Side-chain preferences of a minibinder for an AlpA family regulator

A tryptophan on a helix, close to a methionine and amid several arginines, marks the binding site on this AlpA family transcriptional regulator from Rhodospirillaceae. The binder is a helical protein of 87 residues. All structures and outcomes described here are model predictions, plausible but not verified by experiment.

Target sequence: MQDIPASPPKSTALVPTRVVRAELGGISDMTLWRWLRRPDLNFPQPILIARRRYWRRADIDAWKQNLAPRNRPCPAKLD

Starting binder: EEEINLYNARDFFKQINQLFDESDDDEEELDEFYDELYENVKSGEISDKTYKRFRKLMKRNGVKYDEKEFKKAFKLFVEGFKEFIAQ

Backbone model:
């Protein structure tokens, strides 16, 4: 039994530095460079193609979703 | 020949970062420069190699300084970089 995808495959889209910076509030390249070197941020590492940086769309999206709000209490504490 | 305000390292650092941000050429070379500068700052010794990379990046972006001006610009950039990473 074969499953037919509901839509074409995606997940391999590569997002260039310019787009990533814009999505993250217009950060400078220096800020992006620093985020890449901060282990506490877990920012996804880029893929280098022709000496330019790219990210997989899924990695950027996952990172954005896993960011904890600064002032948000832990849900277990509410119990 | 162009007057450089050595007192205002933060403003100069910001201007140079904007210049580098507008370049789409070799992002890996820029990252390598920032990495090397970071290691130099951590060690306390800024190498001539790092200065030459800065000068190359500046020239590639159309900056036409003489050697004395490039050295002043580098000192300002390093000061701004140190403040940036301390934040």
């Amino acid at each position: 039994m074969q499953d037919i995808p509901a839509s074409p495959p995606k997940s391999t889209a590569l997002v260039p530095t310019r787009v990533v910076r814009a999505e993250l509030g217009g950060i400078s390249d220096m800020t992006l460079w620093r985020w890449l070197r901060r282990p506490d941020l877990n920012f996804p590492q880029p893929i280098l193609i022709a000496r330019r940086r790219y990210w997989r769309r899924a990695d950027i999206d996952a990172w954005k979703q896993n960011l904890a709000p600064r002032n948000r209490p832990c849900p277990a504490k509410l119990d | 020949e162009e007057e450089i305000n050595l007192y205002n390292a933060r403003d100069f650092f910001k201007q140079i970062n904007q210049l580098f941000d507008e370049s789409d050429d070799d992002e890996e070379e820029l990252d390598e420069f920032y990495d090397e500068l970071y290691e130099n700052v951590k060690s306390g010794e800024i190498s001539d190699k790092t200065y030459k990379r800065f000068r190359k990046l500046m020239k590639r972006n159309g900056v036409k300084y003489d050697e004395k001006e490039f050295k002043k610009a580098f000192k300002l950039f390093v000061e701004g970089f140190k403040e940036f990473i301390a934040q």

In the starting complex, binder F13, N17, Y34, Y38, F81 and F84 gather around target M30 and W33. Acidic binder residues from D21 to D35 meet target R21, R37, R51 and R53. Each variant introduces substitutions into the working design, the best binder so far, and is compared with it.

The first variant, E27I with E29F, ranks far lower, and the model cannot place it reliably. Binder E27, in helix 2, normally hydrogen bonds to target T17 and forms a salt bridge with target R53, whereas binder E29 only grazes target R51. Isoleucine can make neither side-chain bond, a likely cost, although the phenylalanine may contribute.

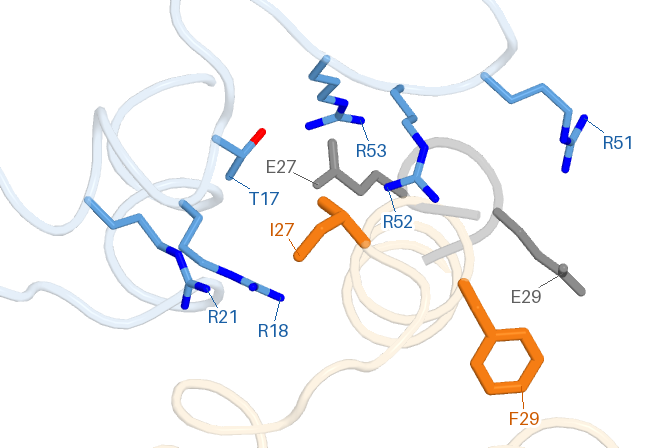
E27I and E29F near target T17, R51 and R53, with old side chains in gray, new ones in orange and target residues in blue. The close-ups each come from a single predicted structure, whose polar contacts are dashed; the description keeps to bonds found in a majority of the models.

For E27T with D31T, the predicted effect is negative. Both original binder acids pair with target R53. Short, neutral threonines cannot balance its charge, which may be why no dependable pose emerges.

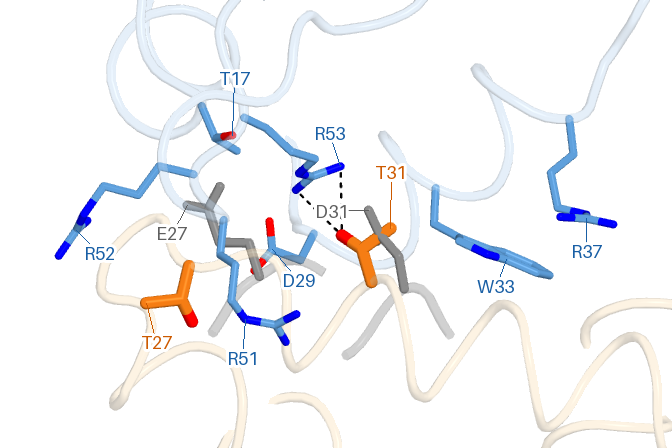
E27T and D31T with target T17, D29 and R53.

Y34I with I85E is inferior by the score, and its placement is uncertain. Binder Y34 had rested against target M30 and W33, while I85, in helix 4, hydrogen bonded to target R34 through its backbone. Losing the broad aromatic face or adding charge near the nonpolar patch could be responsible.

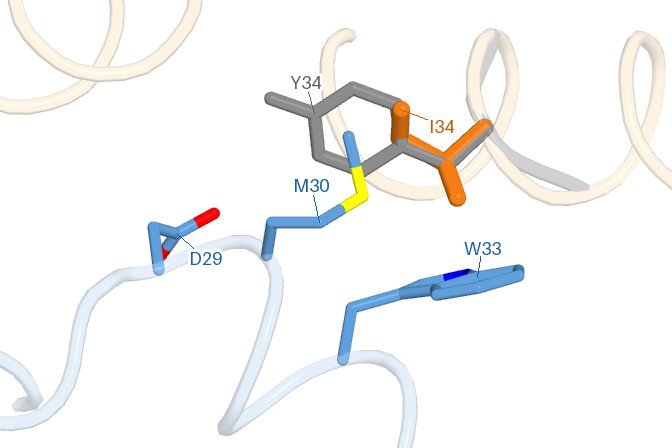
Y34I laid onto the earlier pose, beside target D29, M30 and W33.

Pairing E28W with D35Q is computed to be strongly unfavorable. Binder E28 had lain against target L48 and paired with target R51, and binder D35 had bonded to target W33 and R37. The new geometry is unresolved, but tryptophan may be too bulky, and glutamine cannot keep the salt bridge to R37.

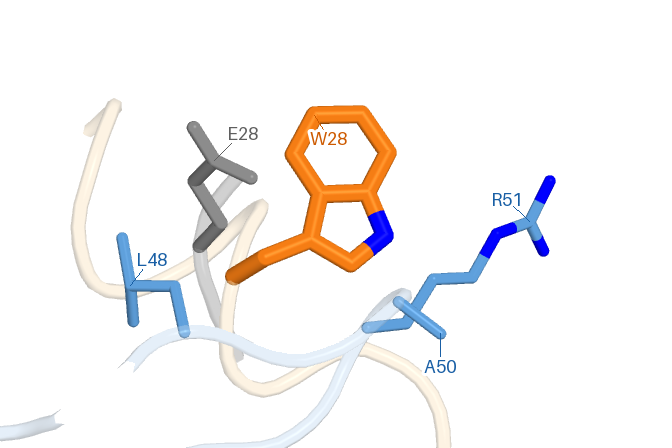
E28W next to target L48, A50 and R51.

The variant carrying D26E and E27Q ranks much lower and has no trustworthy pose. Binder D26, in the loop before helix 2, had formed a salt bridge with target R51, which glutamate could in principle retain. Glutamine keeps the length of binder E27 without its charge, so weaker attraction to target R53 is a plausible cause.

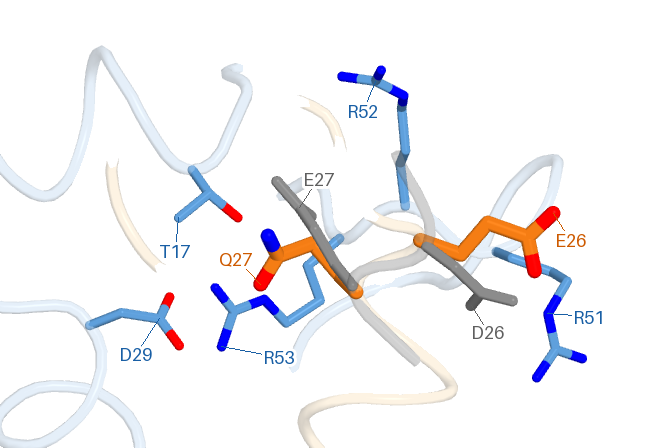
E27Q and D26E laid onto the earlier pose, near target T17, R51 and R53.

D21E with E28Y has a negative predicted effect. Binder D21, in helix 1, had paired with target R21 and accepted a hydrogen bond from the backbone of target D29. A longer acid may fit poorly there, or a large ring at binder position 28 may again crowd target L48 and R51; the pose is too uncertain to tell.

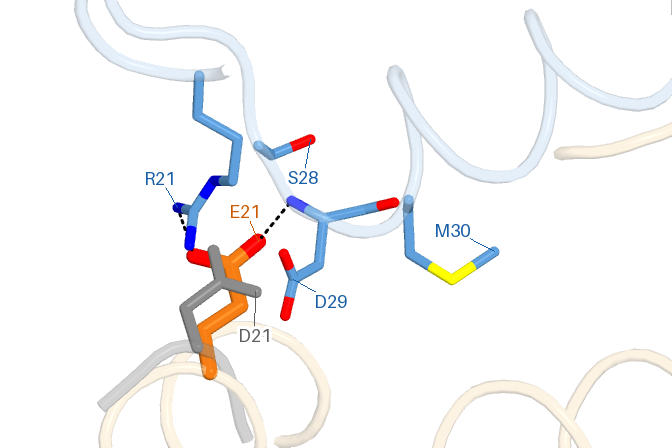
D21E among target R21, S28, D29 and M30.

Combining D25E with E27Q is far inferior by the score, again without a reliable placement. Binder D25 only brushes target R52, and its replacement keeps the charge. Since both E27Q variants fall sharply, the missing carboxylate at binder position 27 is the likelier explanation.

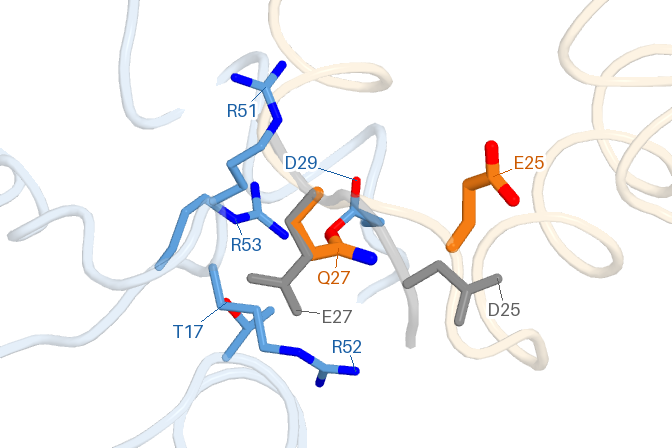
E27Q and D25E laid onto the earlier pose, near target T17, R52 and R53.

L30A with F84Y leaves the ranking essentially unchanged and is not adopted. Binder L30 had only a marginal contact with target D29, and alanine has no lasting one. Binder Y84 reproduces the phenylalanine's contacts with target M30 and R34, so the extra hydroxyl appears to be tolerated.

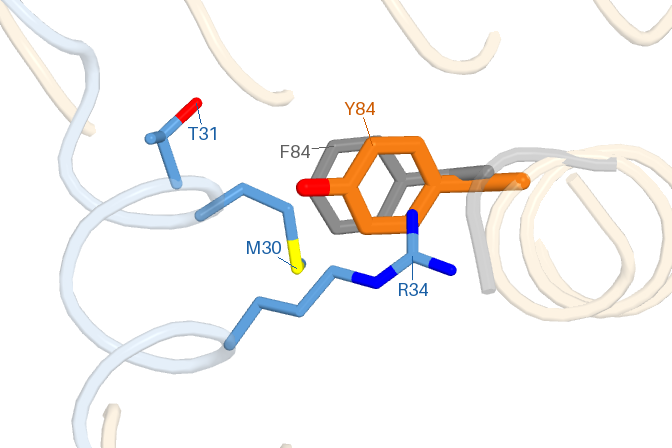
F84Y beside target M30, T31 and R34.

E28V with Y34F ranks far higher and becomes the working design. Binder V28 gives up the salt bridge to target R51 but keeps the backbone hydrogen bond to it and still nestles against target L48 and R51. Binder F34 covers target M30 and W33 as tyrosine did, and binder E27 now also lies against target R53. A compact nonpolar group may suit the leucine and the arginine's hydrocarbon stem, although this variant cannot separate the two substitutions.

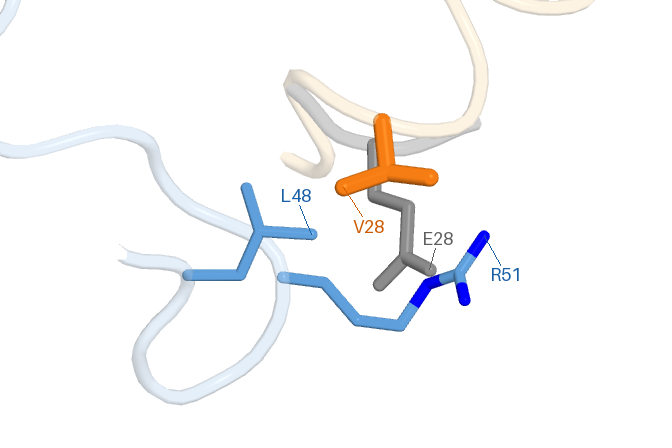
E28V against target L48 and R51.

Y38E with I85L is computed to be favorable, and both substitutions are carried forward. Binder E38, in helix 2, still touches target W33. Binder L85 keeps the backbone hydrogen bond to target R34 and newly reaches W33. Fuller enclosure of the tryptophan may explain the gain, though an acid could also suit this basic surface.

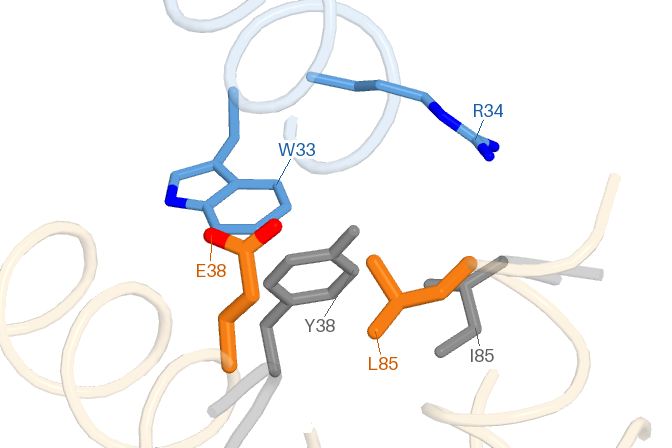
I85L and Y38E with target W33 and R34.

The predicted effect of E27R with F84W is negative, and the binder adopts a different pose. Binder R27 holds no persistent target contact, as might be expected of a positive charge replacing the partner of target R52 and R53. Binder W84 leaves target M30 and R34 for a site involving target L32, W33, L36, R53 and W55. These new contacts evidently do not make up for what is lost.

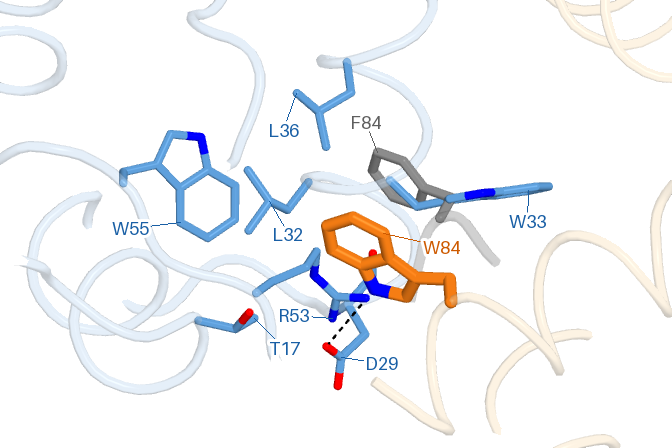
F84W, with the old binder laid onto the new pose, near target L32, W33, L36, R53 and W55.

D21G with F34Y is about level by the score, so the working design stands. Binder G21 loses the salt bridge to target R21 but hydrogen bonds to it through the backbone, and no longer holds a negative charge near target D29. These effects may cancel. Binder Y34 keeps the contacts with target M30 and W33, suggesting that either ring serves and that V28 supplied more of the earlier gain.

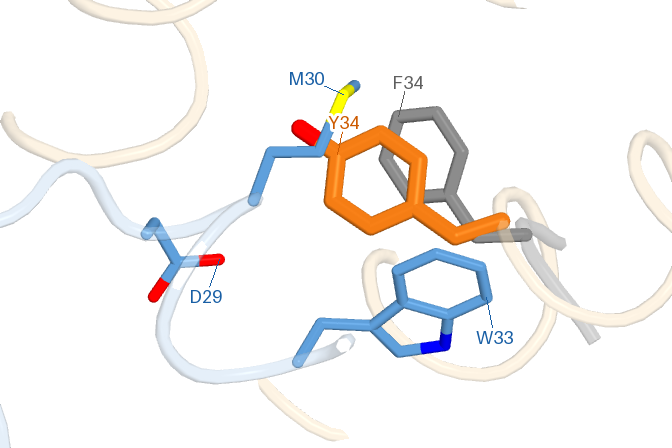
F34Y beside target D29, M30 and W33.

D31P with F34Y ranks lower. Binder P31 still touches target R53 but loses the aspartate's salt bridge to it and its contact with target W33, while binder V28 slips away from target L48. Because F34Y was tolerated in the previous variant, the proline is the probable cause, removing a charge and perhaps distorting helix 2.

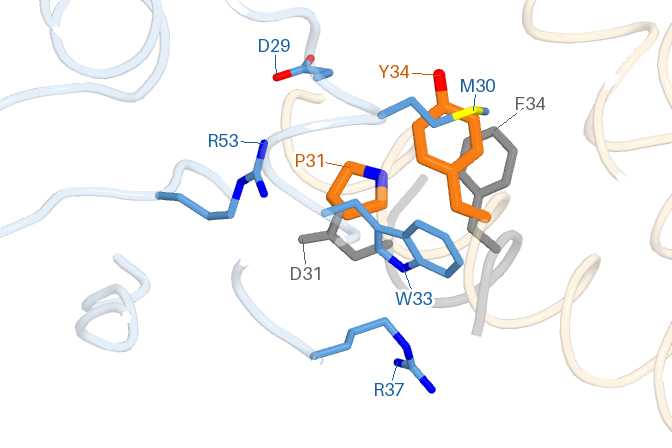
D31P and F34Y with target M30, W33 and R53.

For E32Q with D35F, the predicted effect is strongly negative, and no credible pose is found. Binder E32 had paired with target R51, and binder D35 had hydrogen bonded to target W33 and paired with target R37. Neutralizing both acids probably leaves helix 2 poorly matched to these arginines.

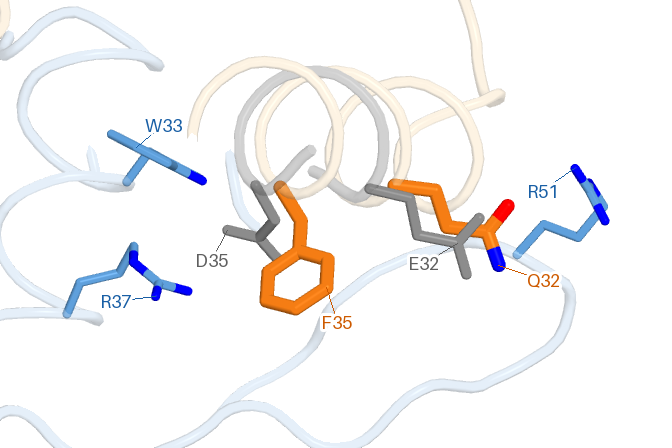
D35F and E32Q near target W33, R37 and R51.

Y65L with E83R is superior by the score and becomes the working design. Neither binder position, 65 in a loop or 83 in helix 4, touches the target consistently before or after. Binder F77 does gain a contact with target M30, so the benefit may be indirect, but the contacts do not establish its cause.

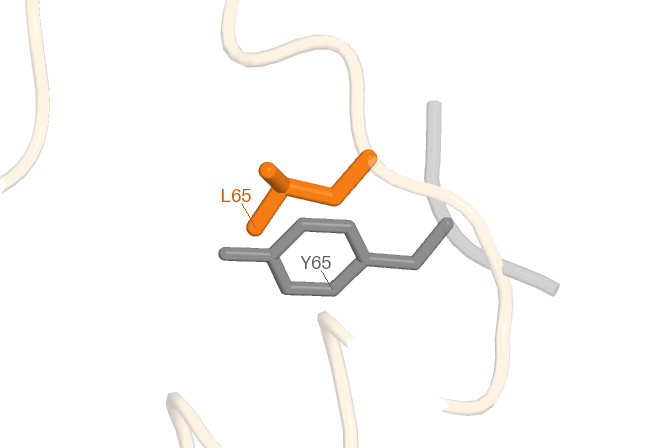
Y65L, with no target residue close enough to be drawn.

E27N with E38D is computed to be highly unfavorable. The shorter, neutral binder N27 keeps the hydrogen bond to target T17 but loses the salt bridges to target R52 and R53 and the backbone bond to target R51. Binder V28 also leaves target L48. Binder D38 stays against target W33 and gains a salt bridge to target R37, so the damage more likely arises at position 27.

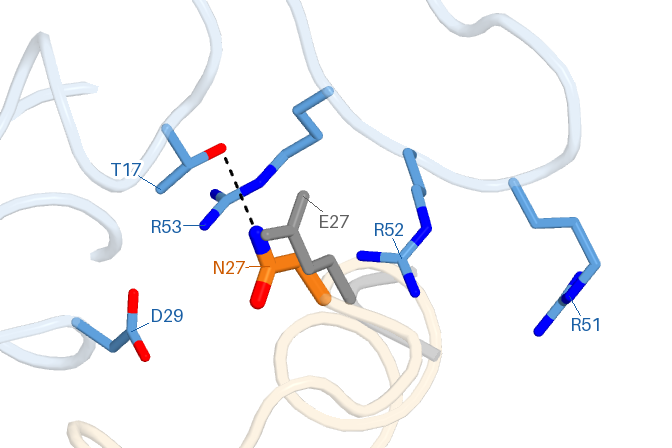
E27N with target T17, R51, R52 and R53.

F20H with E32A ranks far lower, with no settled placement. Binder F20 scarcely meets target D29 but may support the binder's own fold, which a polar histidine could weaken. Alanine at binder position 32 removes the salt bridge to target R51. Either change could account for the drop.

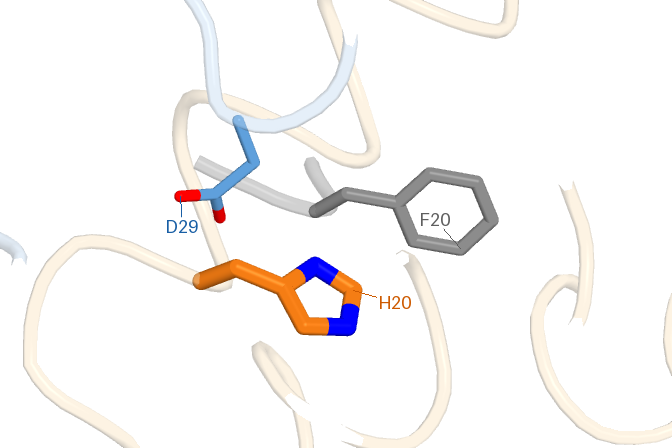
F20H laid onto the earlier pose, near target D29.

N8S with N61Q has a neutral predicted effect and is not retained. These conservative polar exchanges, in a binder loop and helix 3 respectively, make no lasting contact with the target in either form.

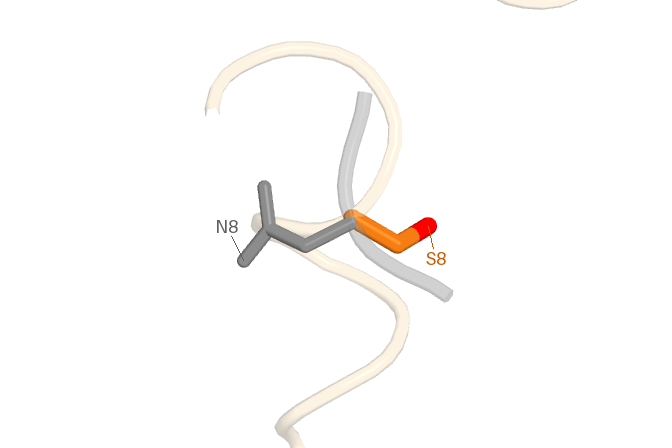
N8S, with no target residue near enough to appear.

E38W with F84M is inferior by the score. Binder W38 lies against target W33 and additionally target R37, while binder M84 preserves the contacts with target M30 and R34. The contacts alone do not explain the decline; losing the acid near R37 or exchanging a rigid ring for a flexible chain may matter.

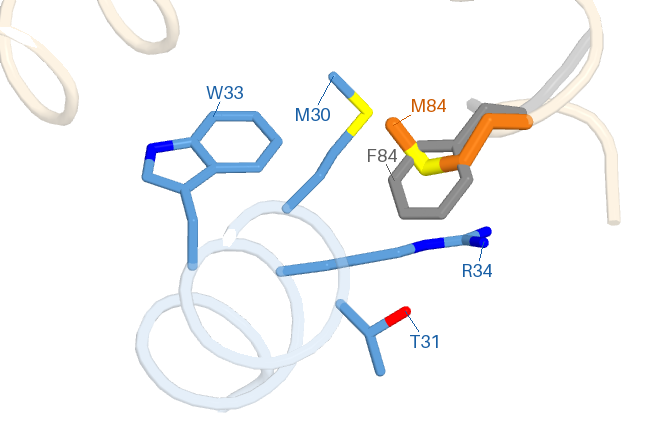
F84M beside target M30, T31, W33 and R34.

The best design overall carries E28V, Y34F, Y38E, Y65L, E83R and I85L. It ranks far higher than the starting binder, and its interface is predicted with confidence.

Final binder: EEEINLYNARDFFKQINQLFDESDDDEVELDEFFDELEENVKSGEISDKTYKRFRKLMKRNGVKLDEKEFKKAFKLFVEGFKRFLAQ

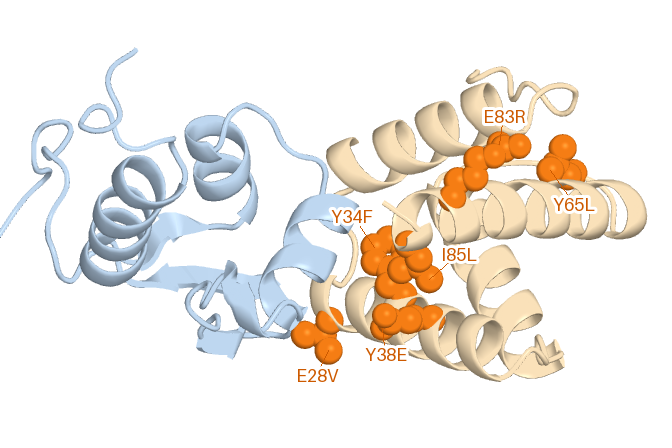
The final complex, with the target in pale blue, the binder in pale orange and side chains that differ from the start as orange spheres.

The predictions favor a binder that sets acids against the target's arginines and nonpolar side chains around its M30 and W33. Glutamate at binder position 27 has the strongest support: it reaches target T17, R52 and R53, and every variant replacing it ranks lower. Binder D31, E32 and D35, facing target R53, R51 and R37 respectively, also appear worth keeping, although each was changed only alongside another substitution. Binder D21 seems more dispensable.

At binder position 28, the model prefers a compact valine against target L48 to a large aromatic residue. Around target M30 and W33, it favors phenylalanine or tyrosine at binder positions 34 and 84, leucine at 85 and glutamate at 38, with binder F13, F77 and F81 completing the cover. The changes to avoid, on these predictions, are neutralizing or reversing the acids that meet the target's arginines, placing proline at position 31, and adding bulk merely to gain contacts.